# Designing an antibody Fv against an archaeal SCP2 domain-containing protein

Target sequence: MVHELQDLNKWTEYIERLTKEFHDLPEVPPILASIEPTLFQYNLTDHPELNFWHAFNKNGIRGGMGENTEDKDFIKLIHKADFEVVRKVFSGEQNPVEATMAGIYVVEGDMAKLMACTPLLPLQVKAHEKVI

Starting heavy (HC) and light (LC) variable domains, each numbered sequentially: VH: QVQLQQSDAELVKPGASVKISCKASGYPFTFFSFHWVKQKPEQGLEWIGYISLLFDKIKYNEKFKGKATLTADKSSSTAYMQLNSLTSEDSAVYFCKMSFQDYWGQGTTLTVSS VL: DIVMTQSQKFMSTSLGNRVSVTCKASQNILGALAWFQQKPGQSPKTLIYSASNRASGVPDRFTGSGSGTDFTLTINNVQSEDLAEYFCQQAYDAPYTFGGGTKLEIK

Predicted structure:
């Protein structure tokens, strides 16, 4: 079954709205002050046309479609999973730690730096809830 | 190292309710989803549901909706499962487990006897 | 619901032999499968996660293999302490269902 967001235009609109709501959450700035600049690249293994990214630093949260090649000084963490798995992580239907242990979600990069970003995970779901 | 300590065995009458606890120690409680599993002799293992403290989400196996209620107390690092309207079919060993690694509670034996 | 089938309920073997316990999923679960060992009166112990990764402290004579729908737990050089029941569980989608179990007996 194909989810309604599995469409480039709808997914792009969703990521743009989600990123704005994520950035605007009042709990975010203190967390960003406590971490190094970090780039989450999301590579959707069954739908690479839907790839997207979030970049985190003291100035906030940015996002975009495709591959981010501009933030070269950021710690890069590459998230690899099928579209539906990533969609469920963002909606809070899937715990990404459990998905990793199950073998359906992979992160490449420095795991200590990934773990430093975990306080952002519940806020990412909160941002999703503000989008619909 | 995570350790899961469950509450003691229960002997109860049909129609009663019971609340089984699962206390975690040795790691931040909020990263884990707590899963609950039922085991009856000769019938194997059944997944009851989980409570995700990371996302504040609860998921039930449809078979156990209305029978089981999952809660947690973040301040005491304790997950709970309440079983309602007990019958002899609910007599089993109940386990909590962390979904992250090999962490199972010791089990809580529930006996429902008239 | 994803049905997990362990077609052999009982298996017998001798010390030092190699045995294979099988588990079949009713749909593609990729590699999202775990194997557990349970000795009488004890909690289950995770042996294998993600189809082939040994959990911490599990002897290397236990190996997991398979993907998609067909999975195998292989026990090489069977030891007396391997007398137990073995379960698979899928971790692909809720409800996270278990296989029916395979009891290993050692002659």
């Amino acid at each position: 079954m194909v989810h309604e967001l599995q469409d480039l235009n709808k997914w792009t609109e969703y990521i743009e709205r989600l990123t704005k709501e994520f950035h605007d959450l009042p709990e975010v700035p203190p967390i960003l002050a406590s971490i190094e600049p970090t780039l989450f690249q999301y590579n959707l293994t069954d739908h690479p046309e839907l790839n997207f990214w979030h970049a985190f630093n003291k100035n906030g949260i940015r996002g975009g479609m495709g591959e981010n090649t501009e933030d070269k000084d950021f710690i890069k963490l590459i998230h690899k999973a099928d579209f539906e798995v990533v969609r469920k992580v963002f909606s809070g239907e899937q715990n990404p730690v459990e998905a990793t242990m199950a073998g359906i979600y992979v992160v490449e990069g420095d795991m200590a730096k990934l773990m430093a970003c975990t306080p952002l995970l519940p806020l990412q779901v909160k941002a999703h809830e503000k989008v619909i | 190292q995570v350790q899961l300590q469950q509450s003691d065995a229960e002997l109860v009458k049909p129609g009663a309710s019971v609340k089984i606890s699962c206390k975690a120690s040795g790691y931040p409680f909020t990263f884990f989803s707590f899963h609950w599993v039922k085991q009856k002799p000769e019938q194997g293992l059944e997944w009851i549901g989980y409570i995700s403290l990371l996302f504040d989400k609860i998921k039930y196996n449809e078979k156990f909706k209305g029978k089981a209620t999952l809660t947690a107390d973040k301040s005491s690092s304790t997950a709970y499962m309440q079983l309602n309207s007990l019958t002899s079919e609910d007599s089993a060993v109940y386990f909590c487990k962390m979904s992250f690694q090999d962490y199972w509670g010791q089990g809580t034996t529930l006996t429902v006897s008239s | 619901d994803i049905v997990m089938t362990q077609s052999q309920k009982f298996m017998s073997t001798s010390l030092g032999n190699r045995v294979s316990v099988t588990c079949k999923a009713s749909q593609n679960i990729l590699g999202a499968l775990a194997w557990f060992q349970q000795k009488p009166g004890q909690s289950p112990k995770t042996l294998i996660y993600s189809a082939s990764n040994r959990a911490s402290g599990v002897p290397d004579r236990f190996t997991g293999s398979g993907s998609g729908t067909d999975f195998t737990l292989t026990i090489n050089n069977v030891q007396s302490e391997d007398l137990a029941e073995y379960f698979c569980q899928q971790a692909y989608d809720a409800p996270y269902t278990f296989g029916g179990g395979t009891k290993l007996e050692i002659k």

All structures and outcomes here came from comparing computer predictions, and none was measured.

## HC CDR1, CDR2 and their surroundings

Candidate 1 had asparagine in place of HC Ser33, arginine in place of HC Lys57 and lysine in place of LC Gly31. Ser33 had hydrogen-bonded to target Glu98, Lys57 had contacted target Gly92 and Glu129, and Gly31 had grazed target Ala102. Predicted binding was greatly improved, and this became the template for subsequent changes. Asn33 hydrogen-bonded to both target Asn95 and Glu98, while Arg57 kept the Glu129 salt bridge and reached the target Ser91 backbone. Lys31 still only grazed Ala102, so the richer HC hydrogen bonding seemed the likelier cause.

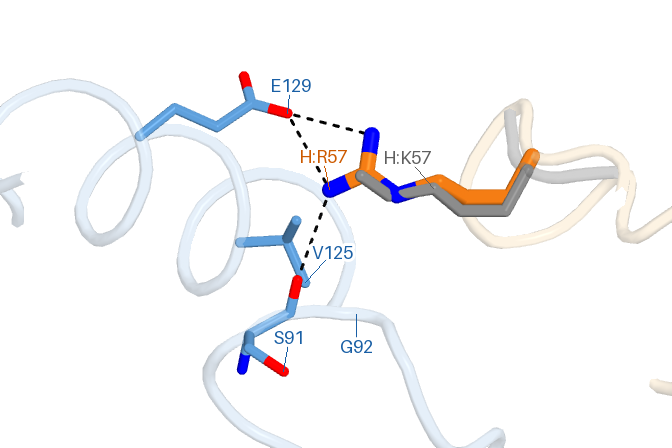
Arginine (orange) in place of HC Lys57 (gray), with target Ser91, Gly92 and Glu129 in blue. Each close-up shows one of several predicted models, with close polar atoms joined by dashes; the text goes by what most predictions agree on, which may be fewer bonds.

Candidate 2 put isoleucine in place of HC Phe31, serine in place of HC Asn33, threonine in place of HC Ile58 and valine in place of LC Ile29. Phe31 had rested against target Met115 and Thr118, Asn33 had bridged Asn95 and Glu98, and neither original isoleucine had lasting contacts. The candidate came out behind in the prediction. Ile31 shifted to target Val97 and Ser33 lost the Asn95 bond, either of which could have mattered.

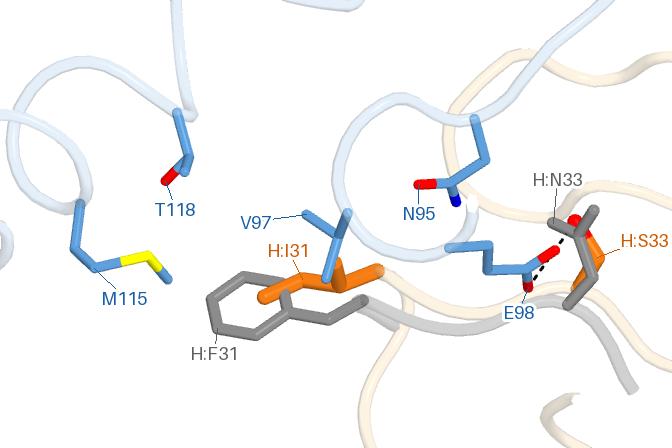
Isoleucine in place of HC Phe31 and serine in place of HC Asn33, near target Asn95, Val97 and Glu98.

Candidate 3 carried serine in place of HC Tyr27, arginine in place of HC Phe55 and phenylalanine in place of LC Tyr92. Tyr27 had no stable partner, Phe55 had covered a patch including target Pro96, Leu121, Pro122 and Val125, and Tyr92 had touched target Ile104. Predicted binding was sharply reduced. No reliable complex emerged, though a charged arginine plausibly suited that nonpolar patch poorly.

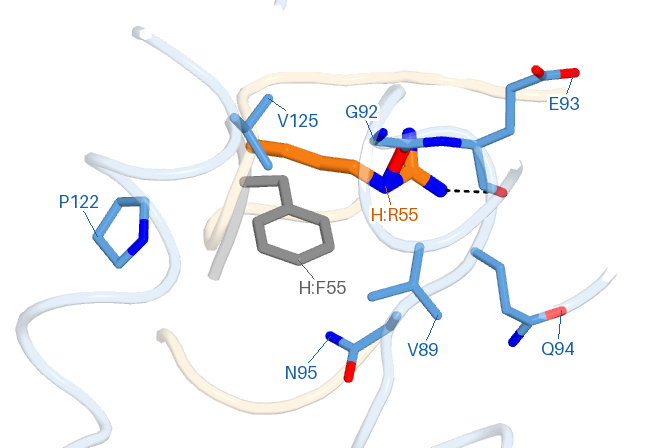
Arginine in place of HC Phe55, near target Gly92, Pro122 and Val125.

Candidate 4 had, on the HC, tyrosine in place of Phe31, methionine in place of Phe32, phenylalanine in place of Tyr50 and threonine in place of Ser52. The original phenylalanines had lain against target Met115, Thr118 and Val97, while Tyr50 and Ser52 had skimmed target Glu93 and Asn95. It was predicted to bind far more weakly. Its placement was too uncertain for contacts to explain why.

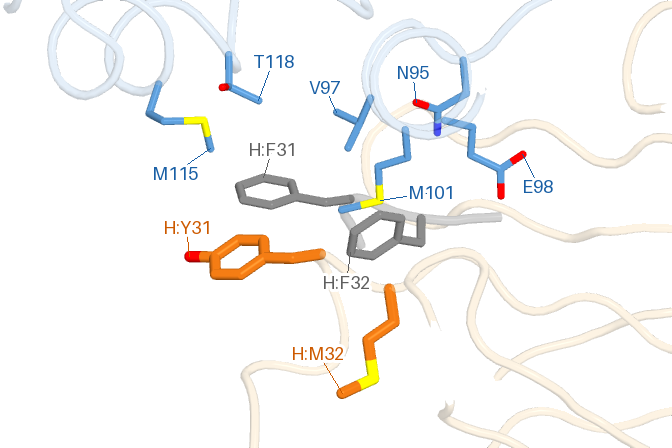
Tyrosine in place of HC Phe31 and methionine in place of HC Phe32, overlaid on the template's pose near target Val97, Met115 and Thr118.

## HC CDR3, the LC loops and neighbouring contacts

Candidate 5 put glycine in place of HC Gln101, valine in place of LC Ile29 and lysine in place of LC Asp93. Gln101 had leaned on target Met101, Ile29 had no regular contact, and Asp93 had formed a salt bridge with target Lys88. The changes were predicted to diminish binding greatly. Gly101 scarcely reached Met101 and Lys93 found no partner. Lost packing and a positive charge near Lys88 probably both contributed.

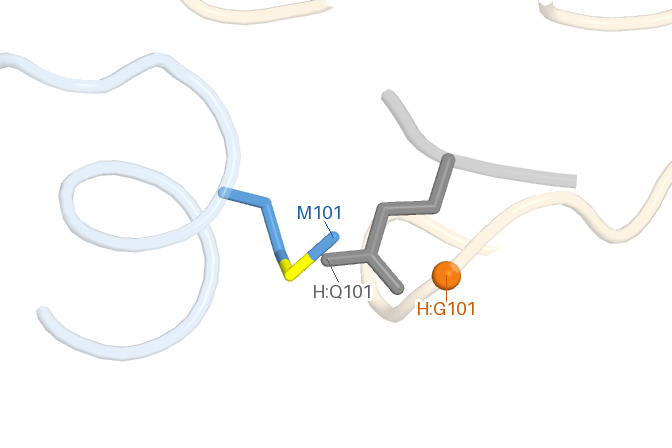
Glycine in place of HC Gln101 beside target Met101, with the template overlaid on the new pose.

Candidate 6 combined isoleucine in place of HC Leu54 with, on the LC, tryptophan in place of Tyr49, glycine in place of Ser50 and histidine in place of Tyr96. Leu54 had touched target Pro122, the tyrosines had brushed target Met101 and Gln94, and Ser50 had hydrogen-bonded to the target backbone from Met101 to Gly103. It came out far behind in the prediction. Ile54 met target Thr118 and Leu121, and Trp49 covered Met101 and Gly103. That packing apparently could not offset the lost serine hydroxyl and several lost HC contacts.

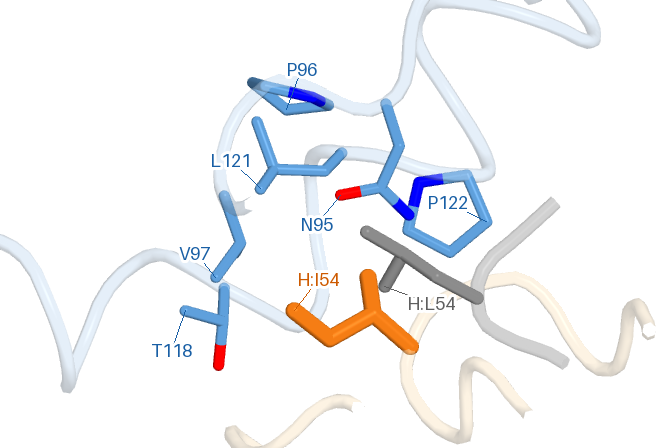
Isoleucine in place of HC Leu54, near target Thr118, Leu121 and Pro122.

Candidate 7 had, on the HC, leucine in place of Phe31, valine in place of Leu54 and methionine in place of Arg57. On the target, Phe31 had contacted Asn95, Met115 and Thr118, Leu54 had met Pro122, and Arg57 had held Ser91 and Glu129. Predicted binding was reduced. Leu31 only grazed Met115, Val54 moved to Thr118, and Met57 lay against target Gly92 and Asn95. Neutral methionine could not keep the salt bridge, a likely part of the cost.

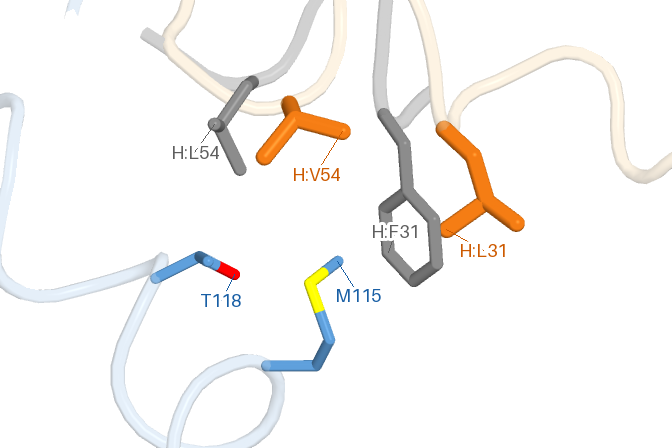
Leucine in place of HC Phe31 and valine in place of HC Leu54, near target Met115 and Thr118, with the template overlaid on the new pose.

Candidate 8 had only glycine in place of LC Ala32, which had lightly touched target Ala102 and Ile104. It was predicted to bind more weakly. Gly32 made similarly faint contacts, which left the result unexplained, although glycine may have loosened the loop.

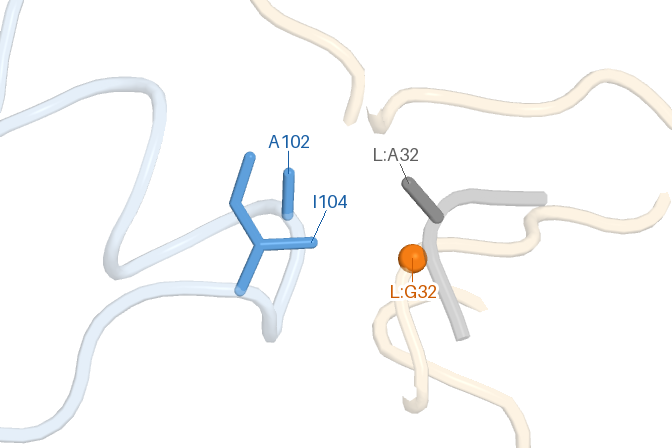
Glycine in place of LC Ala32, near target Ala102 and Ile104.

## In and around the HC loops facing target Asn95

Candidate 9 put, on the HC, asparagine in place of Thr30, leucine in place of Phe31, tyrosine in place of Phe32 and asparagine in place of Ser52. Thr30 had no lasting contact, the phenylalanines had packed against target Met115, Thr118 and Val97, and Ser52 had skimmed Asn95. It came out ahead in the prediction and became the template. Leu31 kept Thr118 and a backbone bond to Asn95, Tyr32 kept Val97, and the asparagines added little. These contacts did not explain the gain, and leucine, also present in candidate 7, could not be credited alone.

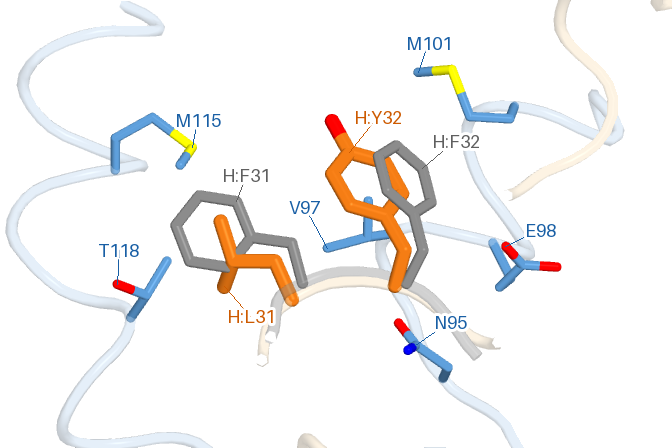
Leucine in place of HC Phe31 and tyrosine in place of HC Phe32, near target Asn95, Val97 and Thr118.

Candidate 10 had leucine in place of HC Phe55, whose ring had spanned target Gly92, Gln94, Pro96, Leu121, Pro122 and Val125. This single change was predicted to diminish binding severely. Leu55 reached only target Gly92 and Asn95. Being hydrophobic was apparently not enough, as the patch seemed to need the breadth of a ring.

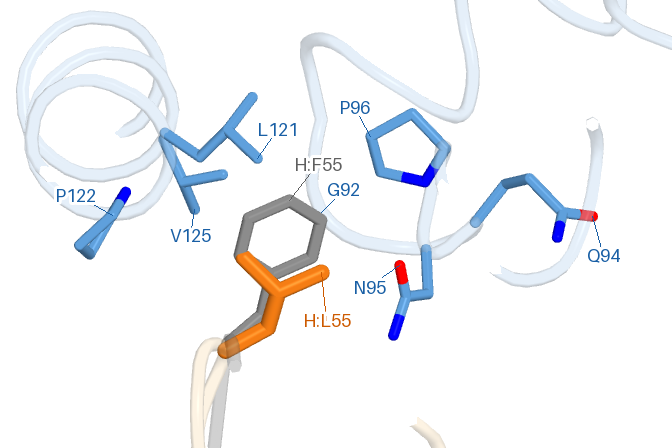
Leucine in place of HC Phe55, near target Gly92, Pro96, Leu121 and Val125.

Candidate 11 had methionine in place of HC Phe34, which had made no persistent target contact. Predicted binding was improved, and the change entered the template. Met34 also stayed off the target, but HC Tyr32 gained target Met101, and HC Leu54 gained target Asn95 and Pro96. A more flexible supporting side chain may have let both loops settle closer.

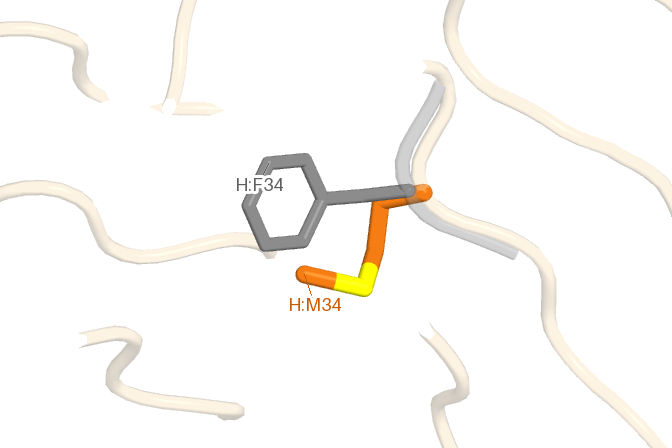
Methionine in place of HC Phe34, with no target residue near enough to show.

## Contacts around target Glu98 and Met101

Candidate 12 carried lysine in place of HC His35, histidine in place of HC Asp102, leucine in place of LC Tyr49 and methionine in place of LC Ala91. His35 had hydrogen-bonded to target Glu98, Asp102 had no stable partner, Tyr49 had brushed target Met101, and Ala91 had touched target Ala102. The prediction put it far behind. Lys35 formed a salt bridge with Glu98 and Met91 kept Ala102, but HC Phe100 and Gln101 lost their hold on Ala102 and Met101. Disturbed CDR3 packing may have outweighed the new charge pair.

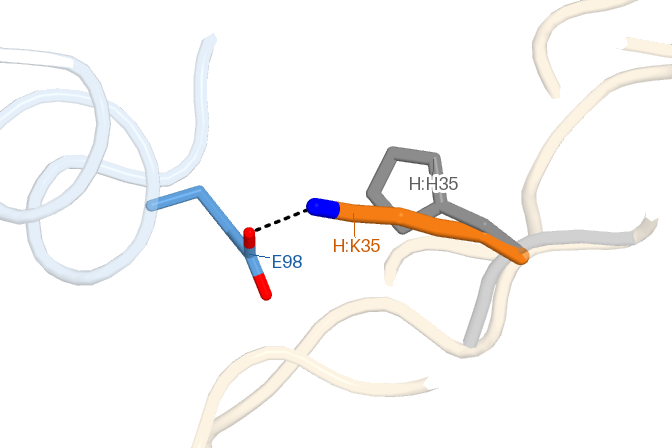
Lysine in place of HC His35, beside target Glu98.

Candidate 13 had glycine in place of HC Tyr32, which had rested on target Val97 and Met101. Predicted binding was reduced. Gly32 merely grazed target Asn95, while HC Phe100 took up Val97 and Met101 but left target Ala102. This rearrangement seemed to compensate only partly for the missing ring.

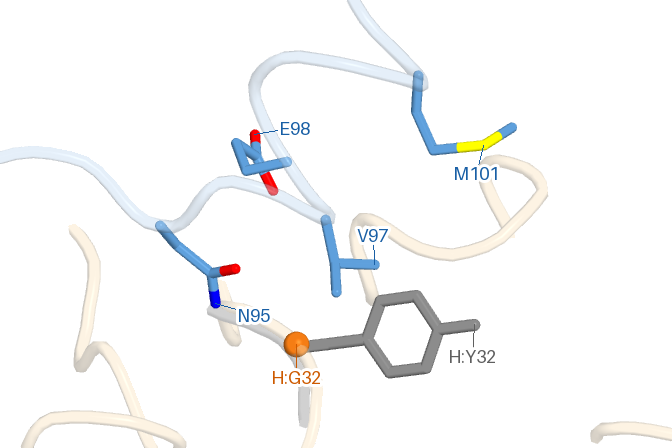
Glycine in place of HC Tyr32, near target Val97 and Met101.

## The flanks of the site

Candidate 14 put isoleucine in place of HC Phe55, proline in place of HC Arg57 and glycine in place of LC Tyr49. Phe55 had covered the nonpolar patch, Arg57 had paired with target Glu129, and Tyr49 had skimmed target Met101. It was predicted to bind much more weakly. Ile55 retained only target Asn95 and Leu121, the salt bridge vanished, and LC Ser50 lost its bond to Met101. As in candidate 10, removing the ring probably contributed.

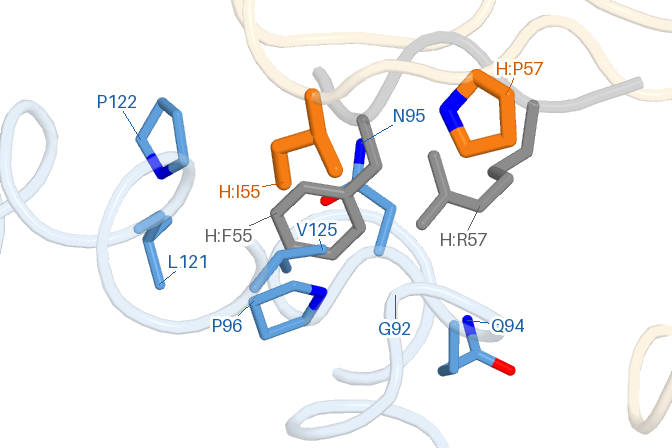
Isoleucine in place of HC Phe55 and proline in place of HC Arg57, near target Gly92, Asn95 and Leu121.

Candidate 15 had tyrosine in place of HC Leu31, isoleucine in place of HC Tyr32 and aspartate in place of LC Tyr92. On the target, Leu31 had contacted Asn95 and Thr118, Tyr32 had covered Val97 and Met101, and Tyr92 had met Ile104. Predicted binding was greatly reduced. The complex could not be modelled with confidence, so a charge beside nonpolar Ile104 remained only one possible cause.

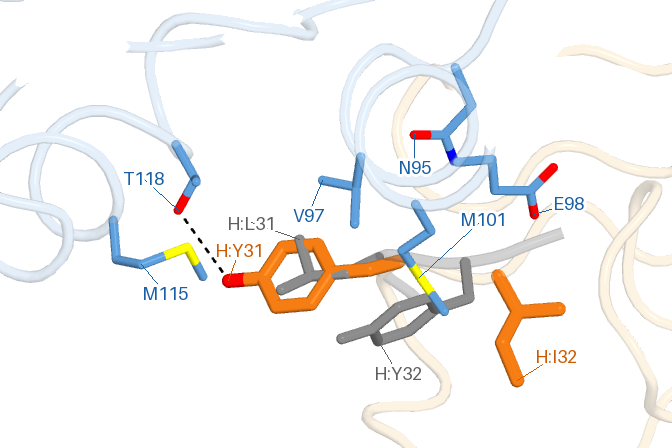
Tyrosine in place of HC Leu31 and isoleucine in place of HC Tyr32, near target Val97, Met101 and Thr118.

## The whole interface

Candidate 11 was the best design overall, predicted to bind far more tightly than the start. It carried HC Asn30, Leu31, Tyr32, Asn33, Met34, Asn52 and Arg57, along with LC Lys31.

Its sequence: VH: QVQLQQSDAELVKPGASVKISCKASGYPFNLYNMHWVKQKPEQGLEWIGYINLLFDRIKYNEKFKGKATLTADKSSSTAYMQLNSLTSEDSAVYFCKMSFQDYWGQGTTLTVSS VL: DIVMTQSQKFMSTSLGNRVSVTCKASQNILKALAWFQQKPGQSPKTLIYSASNRASGVPDRFTGSGSGTDFTLTINNVQSEDLAEYFCQQAYDAPYTFGGGTKLEIK

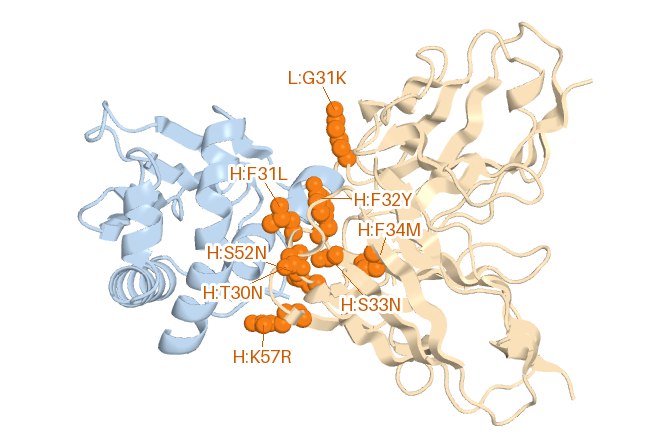
The final complex, with the target pale blue, the binder pale orange and side chains that differ from the start as orange spheres.

The predictions favored a broad aromatic ring at HC 55, covering target Pro96, Leu121, Pro122 and Val125, with HC Leu54 beside it. They also favored a ring at HC 32 against target Val97 and Met101, methionine over phenylalanine at HC 34, and alanine over glycine at LC 32. Except for Leu54, each of these preferences had support from a single change.

Evidence for the polar contacts came only from combined changes. The favored arrangement had HC Asn33 and His35 hydrogen-bonding around target Asn95 and Glu98, and LC Ser50 bonding to the target backbone. Complementary charges completed it, with HC Arg57 facing target Glu129 and LC Asp93 facing target Lys88. Nearby, HC Phe100 and Gln101 and LC Ala91 and Tyr92 packed along target Met101, Ala102 and Ile104.

The predictions disfavored aliphatic or charged residues at HC 55, glycine at contacting positions, and combinations that removed either salt bridge. Both candidates with tyrosine at HC 31 also fared poorly, though that change was never isolated.